The starting design is an antibody Fv that sits against a mostly helical face of human caspase recruitment domain protein 4.

Target: GSSGSSGHPHIQLLKSNRELLVTHIRNTQCLVDNLLKNDYFSAEDAEIVCACPTQPDKVRKILDLVQSKGEEVSEFFLYLLQQLADAYVDLRPWLLEIGFSSGPSSG

Starting design: VH: QVQLVQSGAELKKPGSSVKVSCKASGYTLTSYSMNWVKQAPGQGLEWIGRIRTKDNFTHYNQDFKDKATLTVDKSTNTAYMELSSLRSEDTAVYYCARLGLWKHGDWGQGTLVTVSS VL: DIQMTQSPSTLSASVGDRVTITCKASENLLNFLSWYQQKPGKAPKLLIYGASKLQTGVPSRFSGSGSGTDFTLTISSLQPDDFATYYCGQTYQLPLTFGQGTKVEVK

Folding the sequences together gives this model.
Amino acid sequence: GSSGSSGHPHIQLLKSNRELLVTHIRNTQCLVDNLLKNDYFSAEDAEIVCACPTQPDKVRKILDLVQSKGEEVSEFFLYLLQQLADAYVDLRPWLLEIGFSSGPSSG
Amino acid sequence: QVQLVQSGAELKKPGSSVKVSCKASGYTLTSYSMNWVKQAPGQGLEWIGRIRTKDNFTHYNQDFKDKATLTVDKSTNTAYMELSSLRSEDTAVYYCARLGLWKHGDWGQGTLVTVSS
Amino acid sequence: DIQMTQSPSTLSASVGDRVTITCKASENLLNFLSWYQQKPGKAPKLLIYGASKLQTGVPSRFSGSGSGTDFTLTISSLQPDDFATYYCGQTYQLPLTFGQGTKVEVK
């Protein structure tokens, strides 16, 4: 990759919707467990999240770690939220919009 | 559009090593991991490992931990897999592939490695 | 490790037949299941991702269904181009694993 690439749409989605995610993600353990299964998170990453004192701080840490690990991990995280939508009911309208919309307007 | 082009077939003697290349084009290499898959003659598919091209964080199938080494050269958009201490059981077609993320399912054309005395 | 078991191992069929191939996982995959087609001497080709989503350029006679541990690939009306070996593969947990394959051959 190159530093000039604008090919990081999933990282951008997470950045642009940070407050929505912090507000509506209420179960962080399920997300961490799933990120561990595919080794996108290490045991250390999970411990760092666990050490955060509040649920919003845990979400912020998850988002920071996911974004820092790159586009693939960010894309997986969004798809994971979509697959677990029953656990994240308040995110369903947004998840449908980003997953089922025609994408950036071009026509 | 996305293309994964692998180096050509190799005929090797037992005990030697081989390095297979996989040149990527049509996408930002550092955005997605590269996976390697073995297919022995007449057999199914066996995952060897994955290298996260952004930071070279690598995961190996335990069965290949002491056999395969995965690397990436970002300047040439090329991933590599080196197989060491070759044995006849290593005779197979080896594929590079984007796996793990649903619609990103591009595969290289495969590289036949034949190990014979 | 997640074991993937396909049925049947070999299937004899005629052009026009409805073909059904099943894949059973030893653990819940959510929807992180892909189907691949491989012809002799060629690389596998992605057909279905996310258990049920058709990859671009794949004919609509191919469909996928299932979630969790039980998945099905269906070819609604077999065409001459569809005689091949089919694999399921899970993308949920490391190590990534594949089914043993199903060869669809001329009856």
């Amino acid at each position: 990759g190159s530093s000039g690439s604008s090919g990081h749409p999933h990282i951008q989605l997470l950045k642009s919707n940070r407050e929505l995610l912090v507000t509506h993600i209420r179960n962080t353990q399920c997300l961490v467990d799933n990120l561990l299964k595919n080794d996108y998170f290490s045991a250390e990453d999970a411990e760092i999240v666990c050490a955060c004192p509040t649920q919003p701080d845990k979400v912020r840490k998850i988002l920071d770690l996911v974004q820092s690990k790159g586009e693939e991990v960010s894309e997986f995280f969004l798809y994971l939220l979509q697959q677990l939508a029953d656990a994240y009911v308040d995110l369903r309208p947004w998840l449908l919009e980003i997953g089922f919309s025609s994408g950036p307007s071009s026509g | 559009q996305v293309q994964l082009v692998q180096s050509g077939a190799e005929l090797k003697k037992p005990g030697s090593s081989v390095k297979v290349s996989c040149k990527a084009s049509g996408y930002t290499l550092t955005s997605y991991s590269m996976n390697w898959v073995k297919q022995a003659p007449g057999q199914g598919l066996e995952w060897i490992g994955r290298i996260r091209t952004k930071d070279n964080f690598t995961h190996y199938n335990q069965d290949f931990k002491d056999k395969a080494t995965l690397t990436v050269d970002k300047s040439t958009n090329t991933a590599y897999m080196e197989l060491s201490s070759l044995r006849s059981e290593d005779t197979a077609v080896y594929y590079c592939a984007r796996l793990g993320l649903w619609k990103h399912g591009d595969w290289g054309q495969g590289t036949l490695v034949t190990v014979s005395s | 490790d997640i074991q993937m078991t396909q049925s049947p191992s070999t299937l004899s069929a005629s052009v026009g037949d409805r073909v059904t191939i099943t894949c059973k996982a030893s653990e819940n995959l959510l929807n992180f299941l892909s189907w691949y087609q491989q012809k002799p001497g060629k690389a596998p080709k992605l057909l279905i991702y996310g258990a049920s989503k058709l990859q671009t350029g794949v004919p609509s006679r191919f469909s996928g269904s299932g979630s969790g541990t039980d998945f099905t690939l269906t070819i609604s009306s077999l065409q001459p181009d569809d005689f091949a070996t089919y694999y399921c593969g899970q993308t949920y947990q490391l190590p990534l694993t594949f089914g043993q394959g199903t060869k669809v051959e001329v009856k």

Numbering runs sequentially along each chain. Binder residues are labelled heavy-chain or light-chain, and unlabelled ones belong to the target. All structures and binding effects here come from computation, not experiment.

Heavy-chain Ser31, Tyr32 and Ser33 lie along Glu71, Glu72 and Glu75, while heavy-chain Leu101 and Trp102 and light-chain Phe32 cover the aromatic pair Phe76 and Tyr79. Heavy-chain Arg50 hydrogen-bonds to Asn38, heavy-chain Arg52 sits near the like charge of Lys69, and the third light-chain loop follows Asn34 through Asp39. Each mutant is built on the template, the best design so far.

## Mutant 1

How would heavy-chain L29D/Y32E/R50H/R52S change the interaction? It is predicted to weaken it greatly. No reliable pose emerges, so we can only reason from the template. Heavy-chain Tyr32, a partner of Glu72 and Glu75, becomes an acid that could repel both, and the arginine bonded to Asn38 is gone.

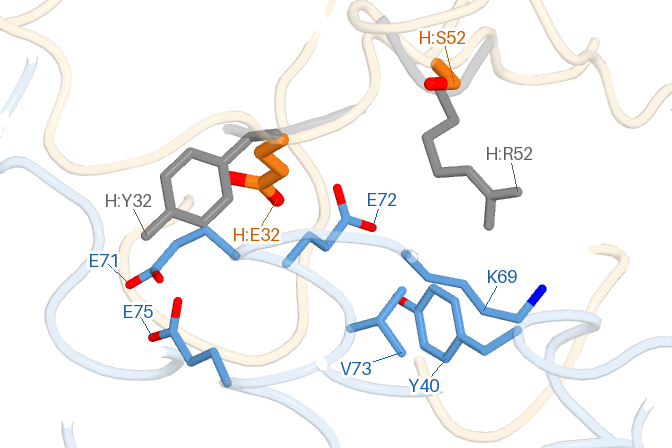
Heavy-chain Y32E/R52S laid onto the template's pose near Lys69, Glu72 and Glu75, with old side chains gray, new ones orange and target residues blue. Each close-up shows one of several predicted models, with close polar atoms joined by dashes; the description keeps to bonds found in a majority of the models.

## Mutant 2

Is heavy-chain R50Y/F57I/L101V with light-chain N31S predicted to strengthen or weaken binding? To weaken it. The tyrosine only grazes Asn38, where arginine made hydrogen bonds, a plausible cost. The isoleucine loses a faint contact with Asp39, the valine keeps Phe76 while trading Glu72 for Tyr79, and the serine still bonds to Gln83.

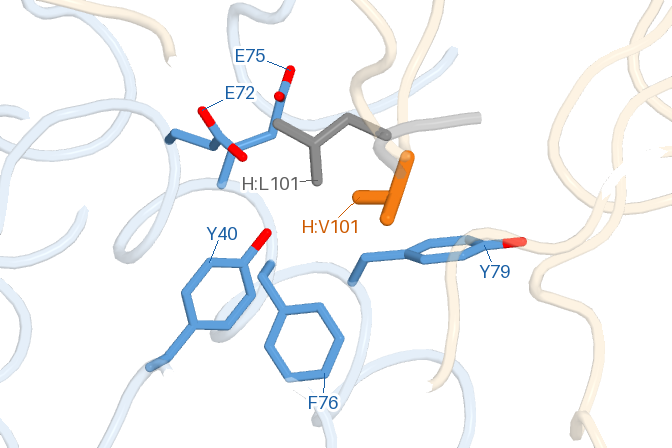
Heavy-chain L101V beside Glu72, Phe76 and Tyr79.

## Mutant 3

After heavy-chain T30I/Y32R and light-chain N31Q, how does the binder compare with the template? It is predicted to bind worse. The arginine forms a salt bridge with Glu75 and the glutamine holds Gln83, but heavy-chain Ser31 loses both its packing on Glu71 and its backbone bond to Glu72. Those losses may outweigh the new charge pair.

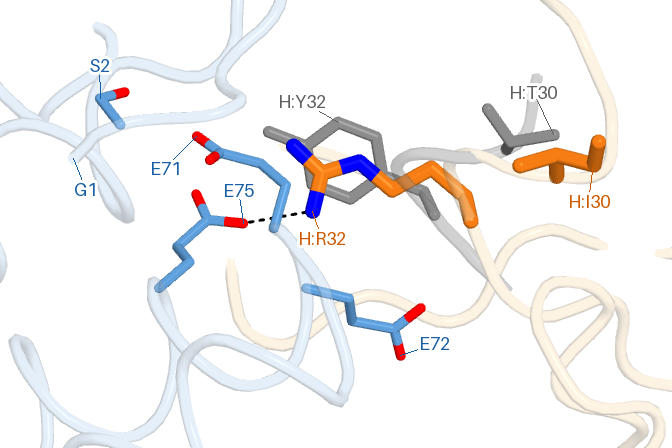
Heavy-chain T30I/Y32R near Glu71, Glu72 and Glu75.

## Mutant 4

Any binding penalty from heavy-chain S33P/L101M with light-chain Y92H? Yes, a large predicted one. The pose is uncertain, but consider what heavy-chain Ser33 offers Glu72: hydrogen bonds from backbone and side chain. Proline can donate neither, though the other mutations may also contribute.

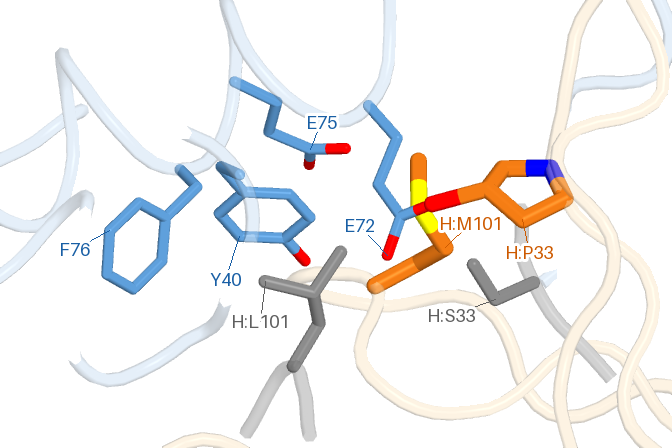
Heavy-chain S33P/L101M with Tyr40, Glu72 and Phe76.

## Mutant 5

What would heavy-chain R50L/R52Q/L101Y do to the interaction? It is expected to weaken it sharply. There is no trustworthy pose to inspect. Leucine cannot reproduce arginine's hydrogen bonds to Asn38, and tyrosine may crowd the space by Glu72 and Phe76.

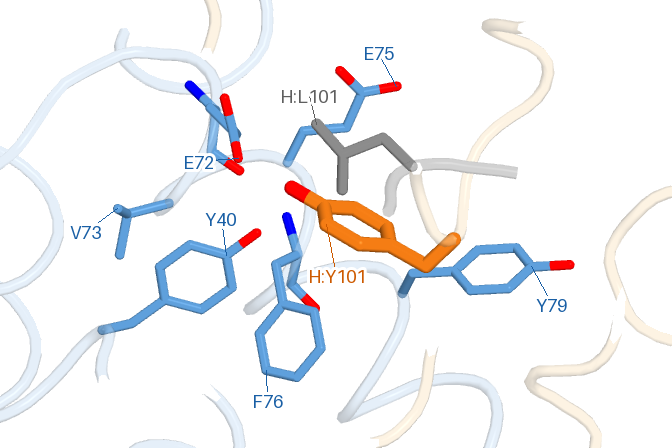
Heavy-chain L101Y laid onto the template's pose beside Glu72, Phe76 and Tyr79.

## Mutant 6

Should heavy-chain R50K/F57Y with light-chain T91I strengthen or weaken binding? Neither; predicted binding stays about the same. Lysine, also a long, positive donor, preserves the bonds to Asn38, and the isoleucine keeps its backbone bond there. The tyrosine adds a hydrogen bond to Asp39, perhaps offset by heavy-chain Tyr32 losing its bond to Glu75. The template is unchanged.

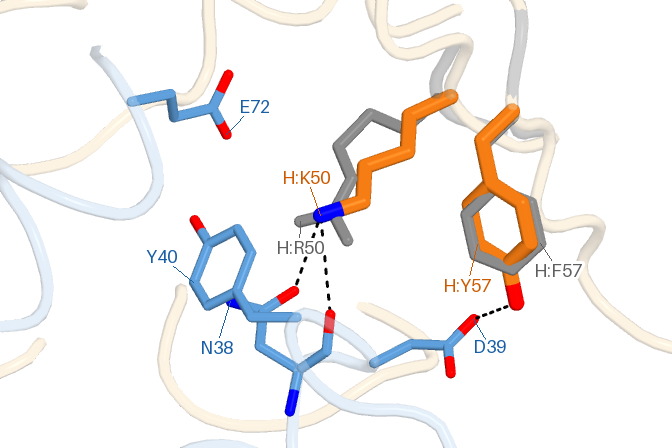
Heavy-chain R50K/F57Y beside Asn38 and Asp39.

## Mutant 7

How does heavy-chain K54S/W102Y with light-chain L94Y measure up to the template? It is predicted to bind far worse. The original side chains pack on three separate patches: Lys69 and Gly70, the helix around Phe76, and Asn38 and Asp39. Without a dependable pose, we cannot tell which change matters.

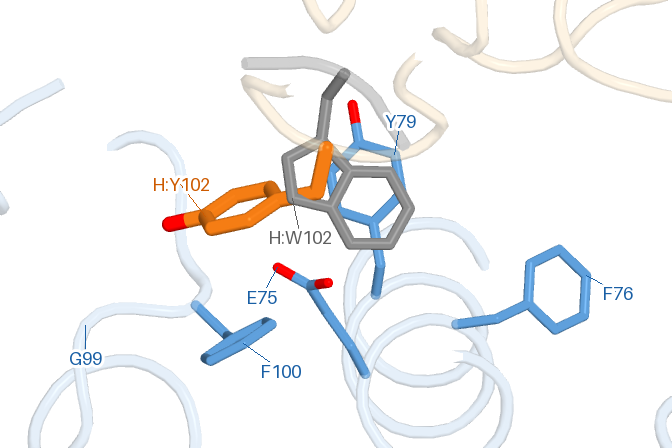
Heavy-chain W102Y with Glu75, Phe76 and Tyr79.

## Mutant 8

Is there a cost to heavy-chain R50H/R52F with light-chain F32Y/L94Y? Yes, the predicted penalty is severe. Again the pose is unresolved. Both arginines disappear, and tyrosine once more replaces light-chain Leu94, where a ring might disturb the backbone bond to Lys37. The added hydroxyl at light-chain position 32 cannot be judged separately.

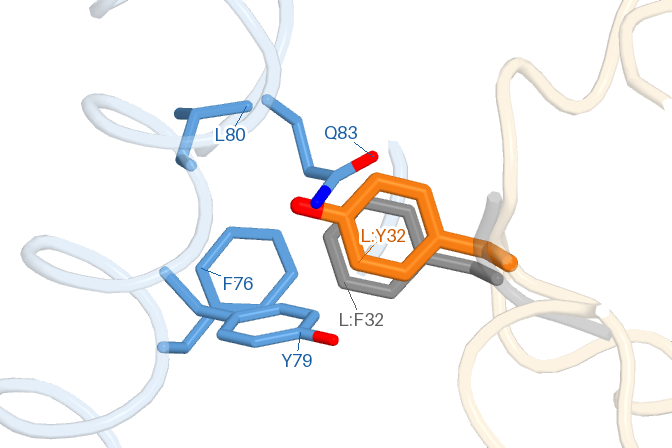
Light-chain F32Y laid onto the template's pose among Phe76, Tyr79, Leu80 and Gln83.

## Mutant 9

How would heavy-chain S31D/W102T with light-chain K53S affect the interaction? It is predicted to strengthen it. The aspartate keeps serine's contacts with Glu71 and Glu72 and adds a hydrogen bond to His8. Threonine gives up tryptophan's aromatic packing but bonds to Glu75, which heavy-chain His104 releases, while heavy-chain Leu101 picks up Tyr79. The light-chain mutation removes only a glancing contact.

The new polar contacts may explain the gain, though neither is tested alone. This mutant becomes the template.

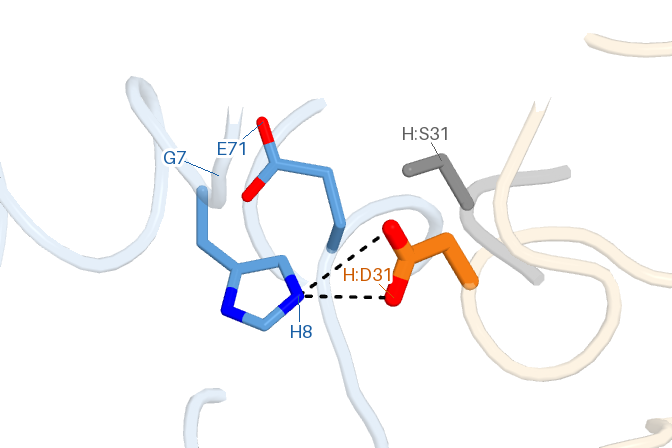
Heavy-chain S31D beside His8 and Glu71.

## Mutant 10

Is binding predicted to rise or fall with heavy-chain D31Y/R50V and light-chain Y92G? To fall. The new tyrosine rests on Gly7 and His8 but loses aspartate's hydrogen bonds to His8 and Glu72. Valine does not reach Asn38, and glycine has no side chain to lay against Asn34 and Lys37. Fresh contacts with Asp39 and Tyr40 apparently cannot compensate.

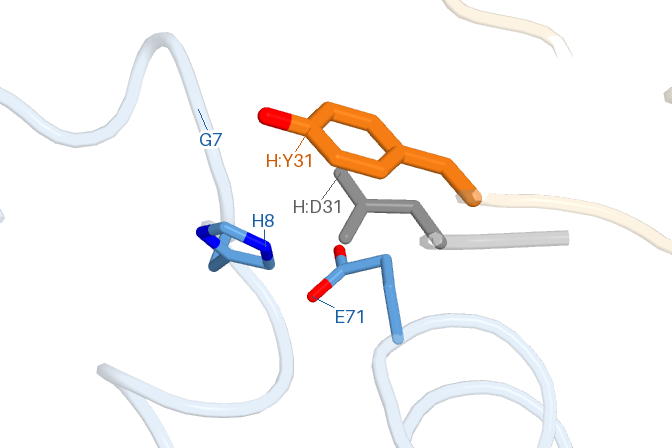
Heavy-chain D31Y near Gly7, His8 and Glu71.

## Mutant 11

Where does heavy-chain S33N/R50S/K54E leave the binder relative to the template? It is predicted to bind much worse. Asparagine keeps only the backbone hydrogen bond to Glu72, and the new serine falls short of Asn38. The glutamate might seem a natural partner for Lys69, yet it merely brushes a residue on which the lysine packed.

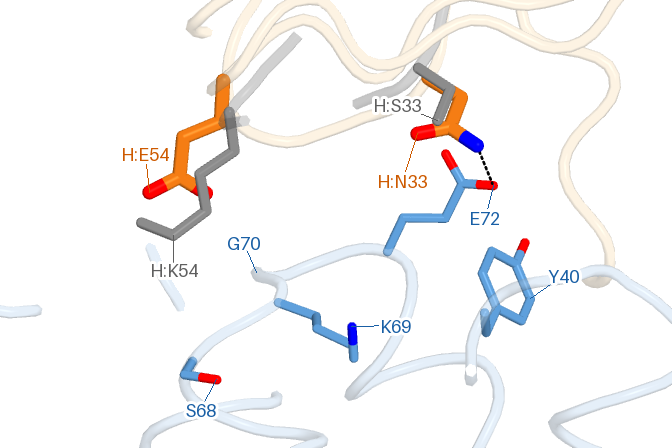
Heavy-chain S33N/K54E with Lys69, Gly70 and Glu72.

## Mutant 12

Any penalty from heavy-chain S33P/L101F/T102S? Yes, a steep one is predicted. Phenylalanine touches more of the helix than leucine, and serine still bonds to Glu75, although without threonine's packing. But proline erases this position's hydrogen bonds to Glu72, and contacts with Glu71 and Lys69 slip elsewhere. Broader packing seems a poor substitute for that anchor.

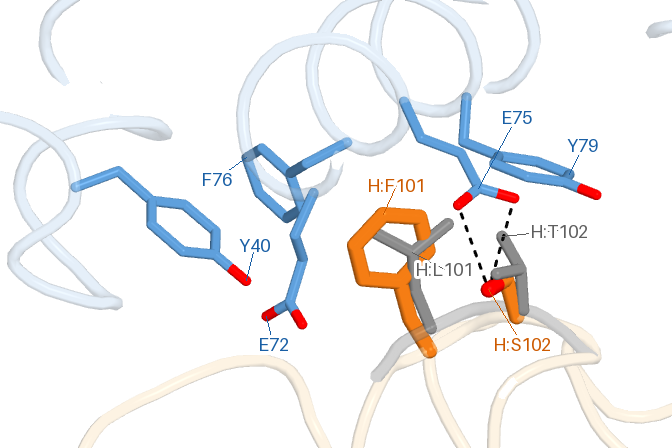
Heavy-chain S33P is not highlighted in this view of heavy-chain L101F/T102S beside Glu72, Glu75, Phe76 and Tyr79.

## Mutant 13

Would heavy-chain K54L/N56D with light-chain N31A/Y92F change the interaction? The prediction is that it likely would not. Leucine still packs on Lys69, the aspartate stays clear of the target, and alanine keeps the backbone bond to Gln83. Phenylalanine loses tyrosine's hydrogen bonds but still covers Asn34 and Lys37, suggesting that the hydroxyl is dispensable. We keep the template.

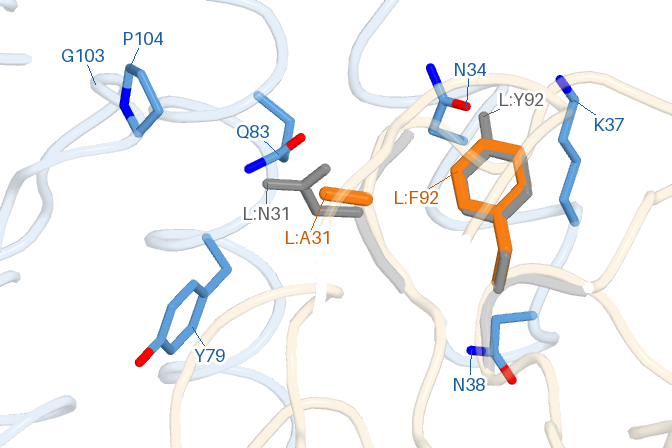
Light-chain N31A/Y92F with Asn34, Lys37 and Gln83.

## Mutant 14

Does heavy-chain T28D/D55E/L101V with light-chain L94T strengthen or weaken binding? It is predicted to strengthen it. Glutamate, one carbon longer than aspartate, reaches Lys69 and forms a salt bridge. Heavy-chain Arg52 now packs on Tyr40 instead of Lys69 and bonds to the backbone of Asp39. The light-chain threonine gives up packing on Asp39 but adds a hydrogen bond to the Lys37 backbone.

Valine retains Phe76 and Tyr79, and heavy-chain Asp28 makes no steady contact, so the added polar bonds are the likelier explanation. All these mutations pass into the new template.

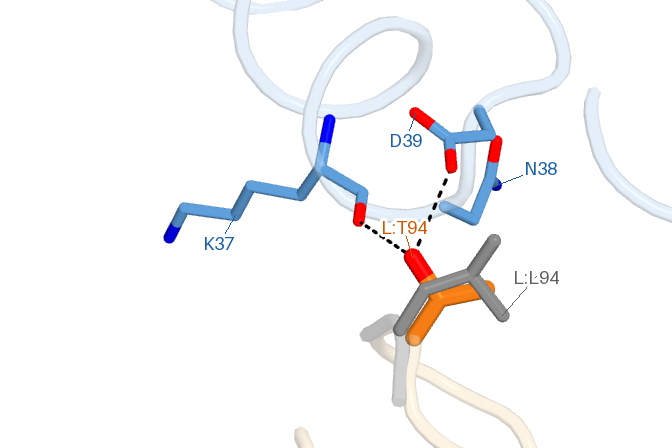
Light-chain L94T beside Lys37, Asn38 and Asp39.

## Mutant 15

Following heavy-chain Y32R/S33L/V101I, how does the binder compare? It is predicted to bind comparably. Arginine again pairs with Glu75. Leucine, unlike proline, keeps the backbone bond to Glu72, and it adds packing on Tyr40. Isoleucine holds Phe76 but trades Tyr79 for Glu75, while heavy-chain Arg52 leaves Asp39 and Tyr40. Gains and losses appear to cancel, and the template stays.

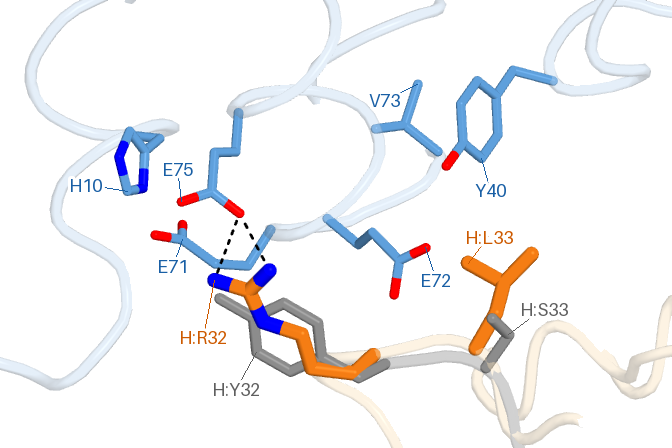
Heavy-chain Y32R/S33L with Tyr40, Glu72 and Glu75.

## Mutant 16

Any binding cost from heavy-chain R52K/H59Y with light-chain Y92L/T94A? None is predicted, and no bonus either. Lysine keeps the bond to the Asp39 backbone and adds a salt bridge, while the new tyrosine packs on Asp39 without histidine's hydrogen bond. Leucine exchanges Asn34 and Lys37 for Asn38 and Phe76, and alanine preserves the backbone pairing with Lys37. This even trade is not carried forward.

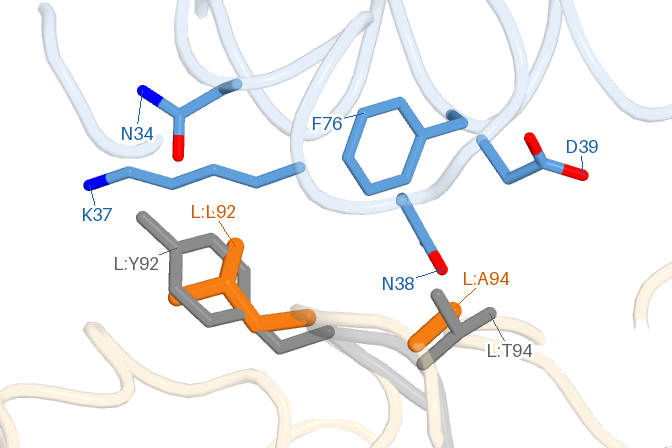
Light-chain Y92L/T94A with Lys37, Asn38 and Phe76.

## Mutant 17

How would heavy-chain Y32H/R52A/T102L with light-chain L30A alter the interaction? It is predicted to weaken it greatly. Histidine only skims the glutamates, and the alanines abandon Asp39, Tyr40 and Gln83. Leucine reaches Phe100 but cannot hydrogen-bond to Glu75. Light-chain Tyr92 also loses Asn34, so the damage is probably shared.

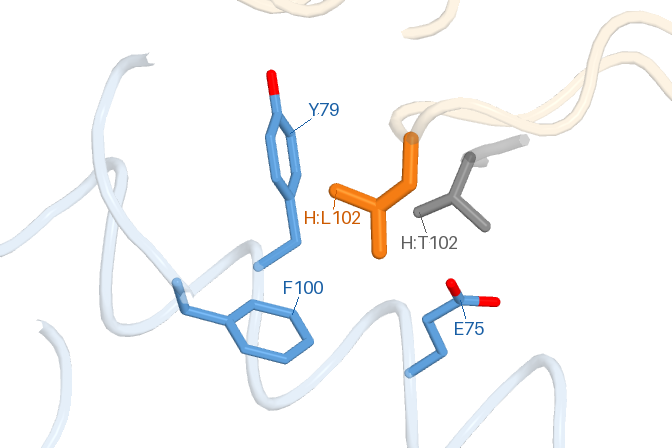
Heavy-chain T102L beside Glu75, Tyr79 and Phe100.

## What this target wants

The best design is mutant 14, predicted to bind better than the start and with a confidently modelled interface. It carries heavy-chain T28D/S31D/D55E/L101V/W102T and light-chain K53S/L94T.

Final design: VH: QVQLVQSGAELKKPGSSVKVSCKASGYDLTDYSMNWVKQAPGQGLEWIGRIRTKENFTHYNQDFKDKATLTVDKSTNTAYMELSSLRSEDTAVYYCARLGVTKHGDWGQGTLVTVSS VL: DIQMTQSPSTLSASVGDRVTITCKASENLLNFLSWYQQKPGKAPKLLIYGASSLQTGVPSRFSGSGSGTDFTLTISSLQPDDFATYYCGQTYQTPLTFGQGTKVEVK

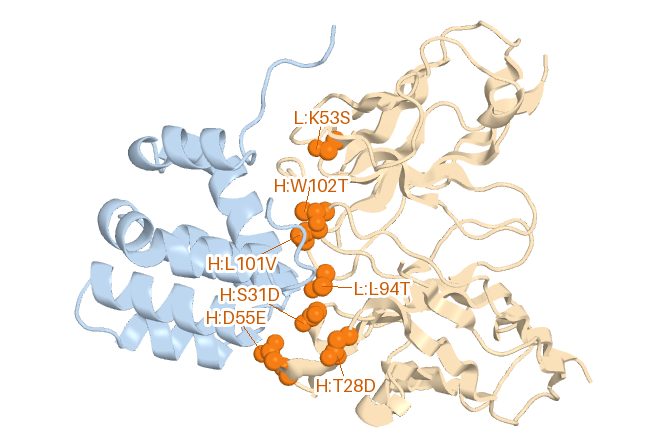
The whole final complex, with the target pale blue, the binder pale orange and side chains that differ from the start as orange spheres.

Because the mutations come in groups, each preference is an inference. On the heavy chain, the predictions favor long, positive side chains at positions 50 and 52, facing Asn38 through Tyr40; every mutant lacking arginine or lysine at either one fares worse. They favor heavy-chain Asp31 by His8, a backbone donor at heavy-chain position 33 for Glu72, heavy-chain Glu55 opposite Lys69, and heavy-chain Thr102 bonded to Glu75.

Phe76 and Tyr79 seem best served by a branched aliphatic residue at heavy-chain position 101, alongside light-chain Phe32. Light-chain position 92 accepts tyrosine, phenylalanine or leucine, and light-chain position 94 suits a modest side chain, such as threonine, that preserves the backbone bond to Lys37.

The predictions argue against proline at heavy-chain position 33, an acid at heavy-chain position 32, aromatic rings at heavy-chain position 101, and tyrosine at light-chain position 94.